Engineer: The target is the bacterial damage-inducible protein DinB. Its site is mostly helical, with strand and loop residues alongside.

Target sequence: MAEMTAEQAHALLHNFFLGSMKNESRTTKKILEAVPADKGSYQPDACAKSAIELARHIAVADNFFIESVLNGVFNPGSVTIPENVKTPAEIATWYEQTYAKNFDALTKATGDQLIKIIELRGLFQQPAILFLQFGLLHAIHHRGQLSTYLRPMGSKVPAIYGESYDSALAKKAAQAQA

The starting minibinder, 74 residues long: SSEEDEYVMDQMMKDNQEFMEAVMNGYTMKEFIAFLQEKIDEVEAKAGKNPAGKEFIALLKNQKAMLEAAEAKS

Predicted complex (target, then binder):
Amino acid sequence: MAEMTAEQAHALLHNFFLGSMKNESRTTKKILEAVPADKGSYQPDACAKSAIELARHIAVADNFFIESVLNGVFNPGSVTIPENVKTPAEIATWYEQTYAKNFDALTKATGDQLIKIIELRGLFQQPAILFLQFGLLHAIHHRGQLSTYLRPMGSKVPAIYGESYDSALAKKAAQAQA
Amino acid sequence: SSEEDEYVMDQMMKDNQEFMEAVMNGYTMKEFIAFLQEKIDEVEAKAGKNPAGKEFIALLKNQKAMLEAAEAKS
Repeated sequence: MAEMTAEQAHALLHNFFLGSMKNESRTTKKILEAVPADKGSYQPDACAKSAIELARHIAVADNFFIESVLNGVFNPGSVTIPENVKTPAEIATWYEQTYAKNFDALTKATGDQLIKIIELRGLFQQPAILFLQFGLLHAIHHRGQLSTYLRPMGSKVPAIYGESYDSALAKKAAQAQA
Repeated sequence: SSEEDEYVMDQMMKDNQEFMEAVMNGYTMKEFIAFLQEKIDEVEAKAGKNPAGKEFIALLKNQKAMLEAAEAKS
């Protein structure tokens, strides 16, 4: 059975994860900023998180996955948004600043930290670095969910990886006027 | 959400497990590049215009580009 070496994990971090994580964090900040300040209570049904709850979840979870890798353990509730950070814009700013700090710390992580076997809720036991992939996928999933809230809230969906639905509509509207 | 949203979510969970297995089985960078391209093609065909699908494809393309740059230096 092959095991990941500290050298392999360090290379995987620098050659694979850091660039992707940086790019995804910029997109996440954009969608958090797109939530209107007065629409945080919007939810599509009674079972769904509200827009503000989902925004908080995304911001917290992205940082939680990095900090858990750095700490070598998942401690639920260890990352919290300060009480004075309340609006979507404030959450986006907090997210960006906190993520930048965690990202910088992650660039300095040793291969030994990255290969430490850690456990997420009894579901996954794997080298810590591999939870960065789960964190990326978790962010993409919930960010996609929040994007579907934006139009009912009267906000425009930011262009993510090129064209958004609103960007396409604006382009079609401009073409029709010409 | 649509049937495509569920497909994309299922593929994300599957990707996480397959990614872990590929790393633990010692895939070369070329094998990893091929693995990522195959996943890109699958998701593009079934959910390429779905918002979550577009985000997943973009992530996979960025990861592939990172490996291609690293391989070119080796």

Analyst: Binder helices 1 and 3 cover that site. All structures here are computed rather than measured, as is every verdict that binding rises, falls or holds. Each step mutates the template, meaning the best design so far.

Engineer: Binder M24 rests against target P127, and binder M66 against target G19. Does M24A+M66N make the binder stick better?

Analyst: No, predicted binding stays roughly where it was, so the template is unchanged. A24 grazes target A2, N66 skims target N15, F16, G19 and S20, and binder E55 loses target Y161. Neither methionine seems essential.

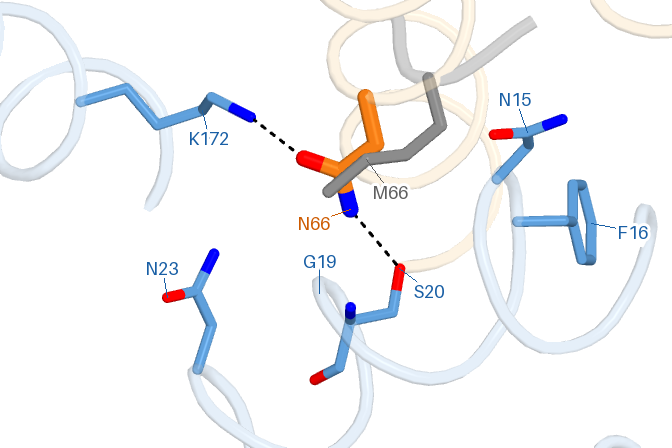
M66N is shown near target N15, F16, G19 and S20, with the old side chain gray, the new one orange and target residues blue. Here and below, any dashes link polar atoms that lie close in one sampled model; the text follows the consensus of the predictions, so the two can differ.

Engineer: Binder V23 contacts target M4, L12 and L130, while binder E55 forms a salt bridge with target R143 and touches I160 and Y161. How does V23A+E55L stack up against the template?

Analyst: Behind it in the predictions, with no reliable placement. Trimming a hydrophobic contact or removing a charge pair could each be responsible.

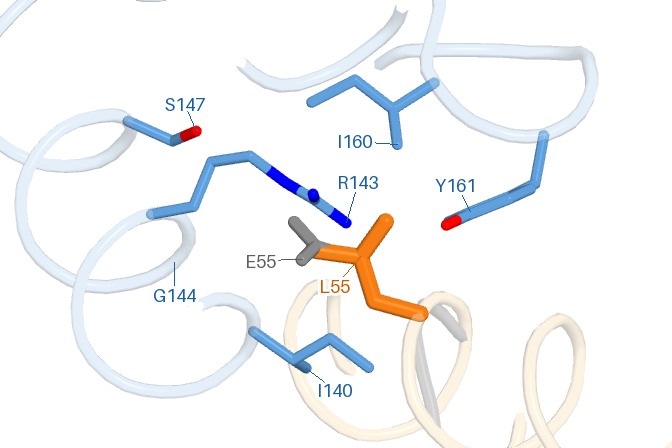
E55L is laid onto the earlier design's pose beside target R143, I160 and Y161.

Engineer: With A70G, which replaces a helix 3 alanine touching target N15, is binding diminished?

Analyst: Yes, predicted binding is diminished, and the bound arrangement is uncertain. Glycine removes the contacting methyl group and may loosen the helix.

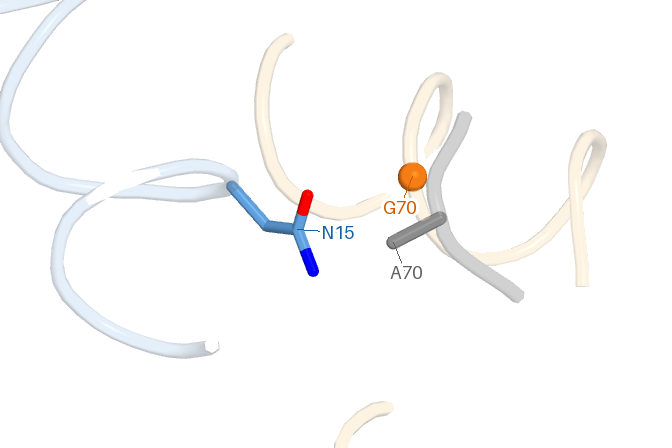
A70G is shown beside target N15.

Engineer: Binder M12, on helix 1, lies against target L137, I140 and H141. What's M12Y likely to do to binding?

Analyst: Likely nothing, by the predictions, so the template stands. Tyrosine keeps target L137 and H141 and trades I140 for F134, suggesting that a ring can serve on this largely nonpolar patch. Binder M13 gains target F124 and binder M24 gains target E3, while binder E55 loses target Y161.

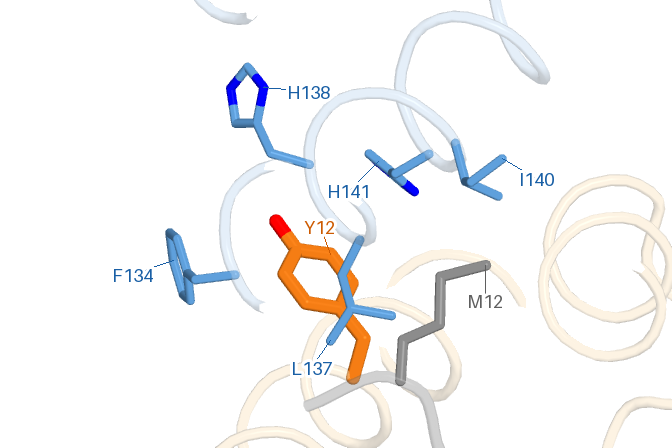
M12Y is shown among target F134, L137, I140 and H141.

Engineer: M12K+L36G changes that same methionine and a helix 2 leucine that grazes target F16. Does the binder hold on better?

Analyst: No, computed binding is worse, and no dependable pose emerges. Lysine may bring charge into a greasy patch, or glycine may weaken helix 2; the pair cannot separate these effects.

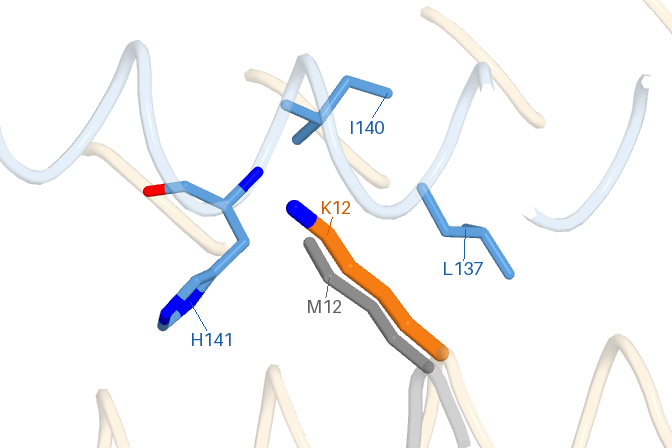
M12K is laid onto the earlier design's pose near target L137, I140 and H141.

Engineer: Binder D15 and Q63 both hydrogen-bond to target Q133, and Q63 also leans on target F16. How does D15K+Q63S compare with the template?

Analyst: It is predicted to fall behind, without a clear docking position. Lysine cannot accept a hydrogen bond and serine has little reach, so both links may be lost.

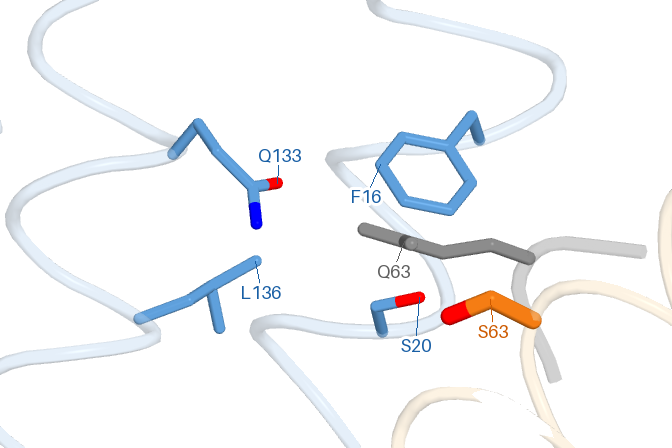
Q63S is shown near target F16 and Q133.

Engineer: Binder L59, on helix 3, sits against target E24, L136 and I140. Does L59Q reduce binding?

Analyst: Yes, modelled binding drops, and the new contacts are unresolved. Glutamine is similar in size, but its polar amide probably suits the two hydrophobic neighbors poorly.

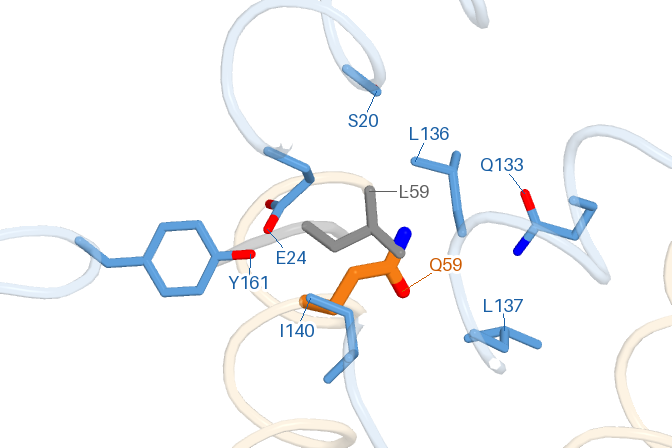
L59Q is shown among target E24, L136 and I140.

Engineer: Binder L36 only brushes target F16. What is L36E likely to do?

Analyst: Little is expected to change, and the template keeps leucine. Glutamate still brushes F16, though binder M13 and E55 lose target F134 and I160, respectively. At this peripheral position the charge can probably reach water.

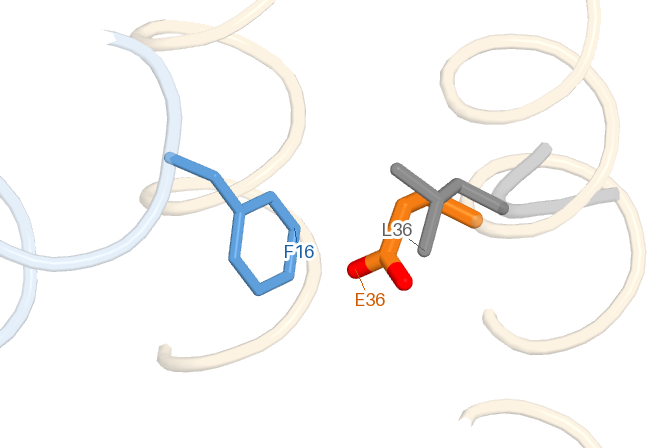
L36E is shown beside target F16.

Engineer: Does L59S, replacing the leucine against target E24, L136 and I140, improve the grip?

Analyst: No, it worsens predicted binding and leaves the pose in doubt. Small, polar serine probably leaves the leucine's space unfilled.

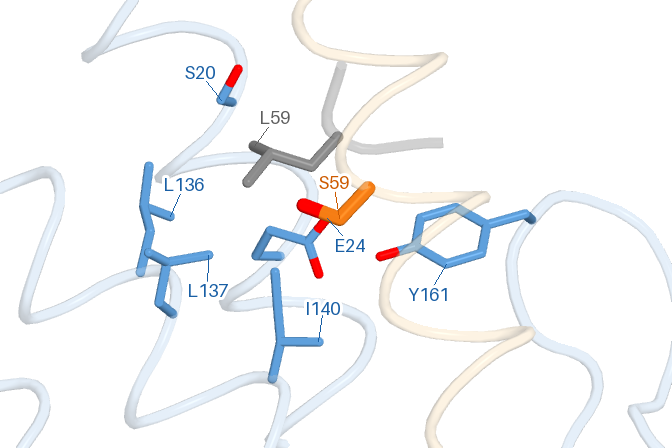
L59S is shown with target E24, L136 and I140.

Engineer: Q63Y puts a ring in place of the glutamine that meets target F16 and Q133. Where does it stand against the template?

Analyst: Behind it, as computed, with no trustworthy pose. Tyrosine can hydrogen-bond, but its rigid bulk may not reproduce glutamine's geometry.

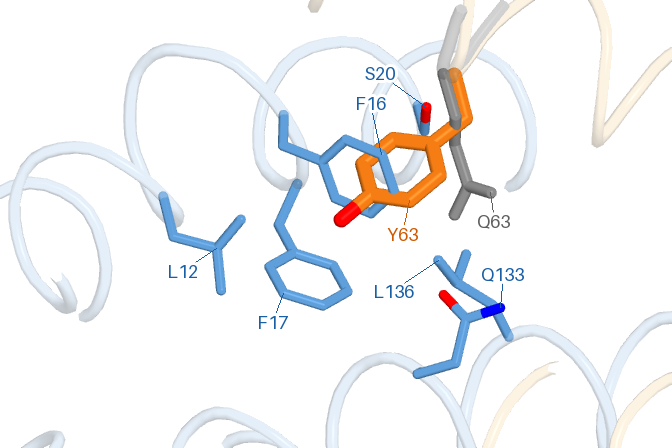
Q63Y is laid onto the earlier design's pose near target F16, F17 and Q133.

Engineer: With Q63M, at that same contact with target F16 and Q133, is binding weakened?

Analyst: Yes, it is predicted to weaken, and placement is uncertain. Methionine offers similar reach and flexibility without the amide, which suggests that the hydrogen bond matters.

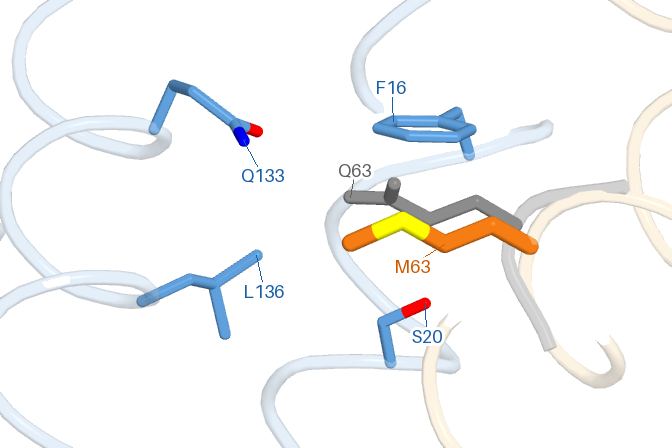
Q63M is shown with target F16, Q133 and L136.

Engineer: Binder L59 meets target E24, L136 and I140, and binder A70 meets target N15. What should L59Y+A70Q do to binding?

Analyst: Likely diminish it; the prediction also settles on no firm pose. Both side chains grow, so crowding is plausible, but neither mutation can be blamed alone.

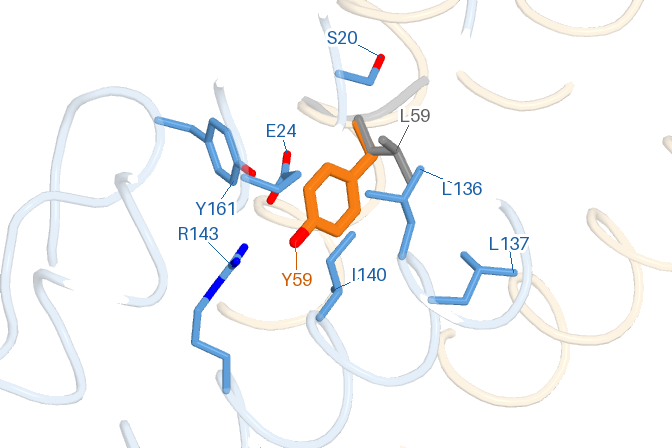
L59Y is laid onto the earlier design's pose among target E24, L136 and I140.

Engineer: Does M24F, changing the helix 1 methionine against target P127, make the binder stick better?

Analyst: No, modelled binding is worse, with no reliable contacts to inspect. Alanine is tolerated here alongside M66N, so the trouble may be fitting a stiff ring.

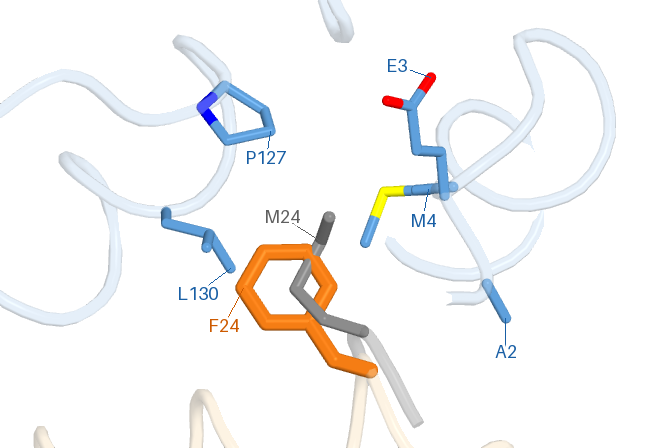
M24F is shown near target M4, P127 and L130.

Engineer: Binder M20 lies on target Q126 and L130, while binder A52 scarcely reaches target I140. How does M20V+A52L stack up?

Analyst: Far ahead in predicted binding, and it becomes the template. V20 keeps target L130, and L52 now packs against target I140. Binder N62 gains target S20, while binder D15 loses its hydrogen bond to target Q133 and binder N16 its packing against target F134. Leucine plausibly buries more hydrophobic surface, but the credit belongs to the pair.

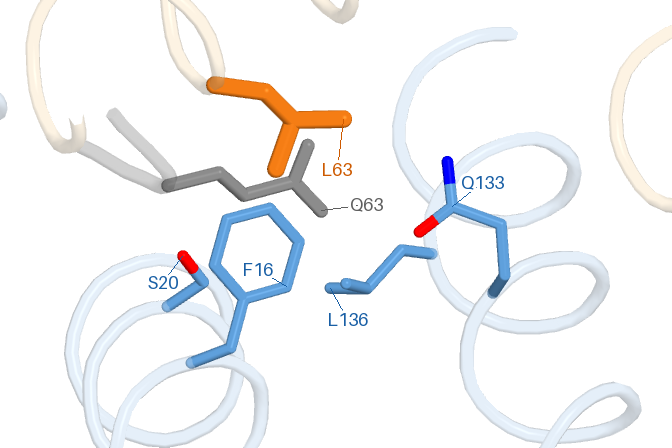
Q63L, a separate mutation of the starting design, is shown near target F16 and Q133.

Engineer: Q63L is the step just before that pair, made on the starting design, where the glutamine meets target F16 and Q133. Is its binding diminished?

Analyst: Yes, it is predicted to trail that design, with no dependable pose. Leucine cannot hydrogen-bond to Q133, and nonpolar contact apparently cannot compensate. The M20V+A52L template therefore retains Q63.

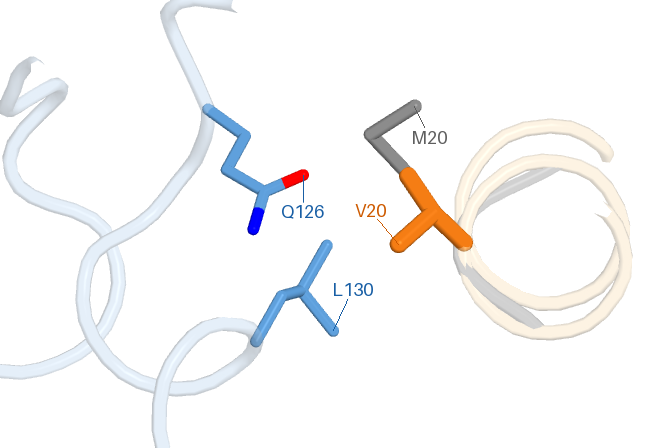
M20V is shown beside target Q126 and L130.

Engineer: In this template, binder M66 only skims target N15, F16 and G19. What's M66N likely to do?

Analyst: It is predicted to enhance binding and is carried forward. Asparagine lightly touches the same residues plus target S20. Binder L36 and L67 gain packing against target F16 and N15, respectively, though binder E55 nears the like charge of target E24. A smaller polar residue may let its neighbors settle closer. The level result for M24A+M66N suggests that the benefit depends on the other residues present.

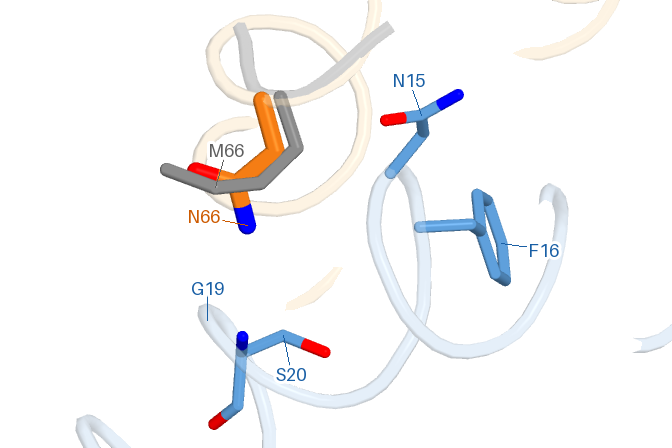
M66N is shown among target N15, F16, G19 and S20.

Engineer: Binder P51, in helix 3, has no steady contact with the target. Does P51E make the binder hold better?

Analyst: Yes, computed binding improves, and the mutation joins the template. E51 only just reaches target R151, too little contact to explain the gain. Attraction between opposite charges, or a backbone freed from proline, may contribute.

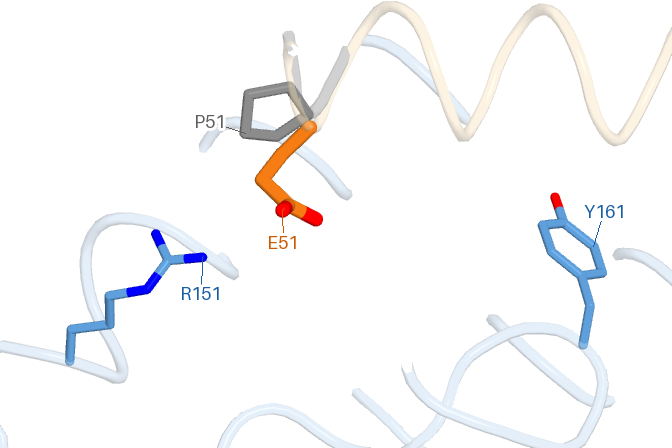
P51E is shown near target R151 and Y161.

Engineer: Which design is best overall?

Analyst: The one carrying M20V+P51E+A52L+M66N, predicted to bind far better than the start, with a confidently modelled interface.

Its sequence: SSEEDEYVMDQMMKDNQEFVEAVMNGYTMKEFIAFLQEKIDEVEAKAGKNELGKEFIALLKNQKANLEAAEAKS

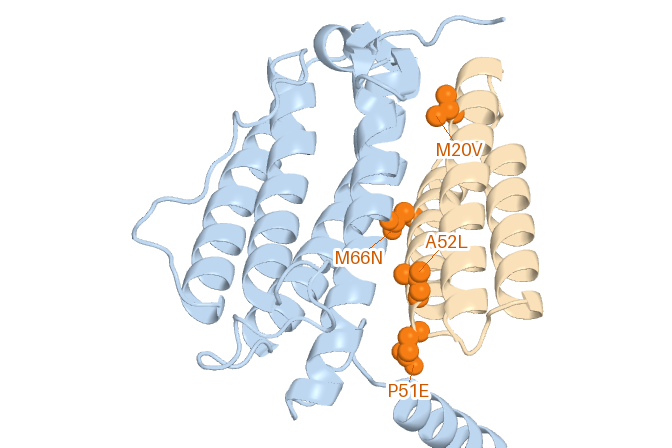
The whole final complex is shown with the target pale blue, the binder pale orange and side chains that differ from the start as orange spheres.

Engineer: What does this target want from a binder?

Analyst: The predictions favor a hydrophobic face across two helices. On binder helix 1, F19 covers target F16, F17, L130 and Q133, V20 and V23 join it at L130, and position 12 accepts methionine or tyrosine against target L137. On helix 3, L52 and L59 meet target I140, and F56 meets target L137.

They also favor well-placed polar groups: binder Q63 bonding to target Q133, glutamates at binder 51 and 55 near target R151 and R143, and asparagine at binder 66. They disfavor glutamine or serine at binder 59, tyrosine, methionine or leucine at 63, phenylalanine at 24 and glycine at 70.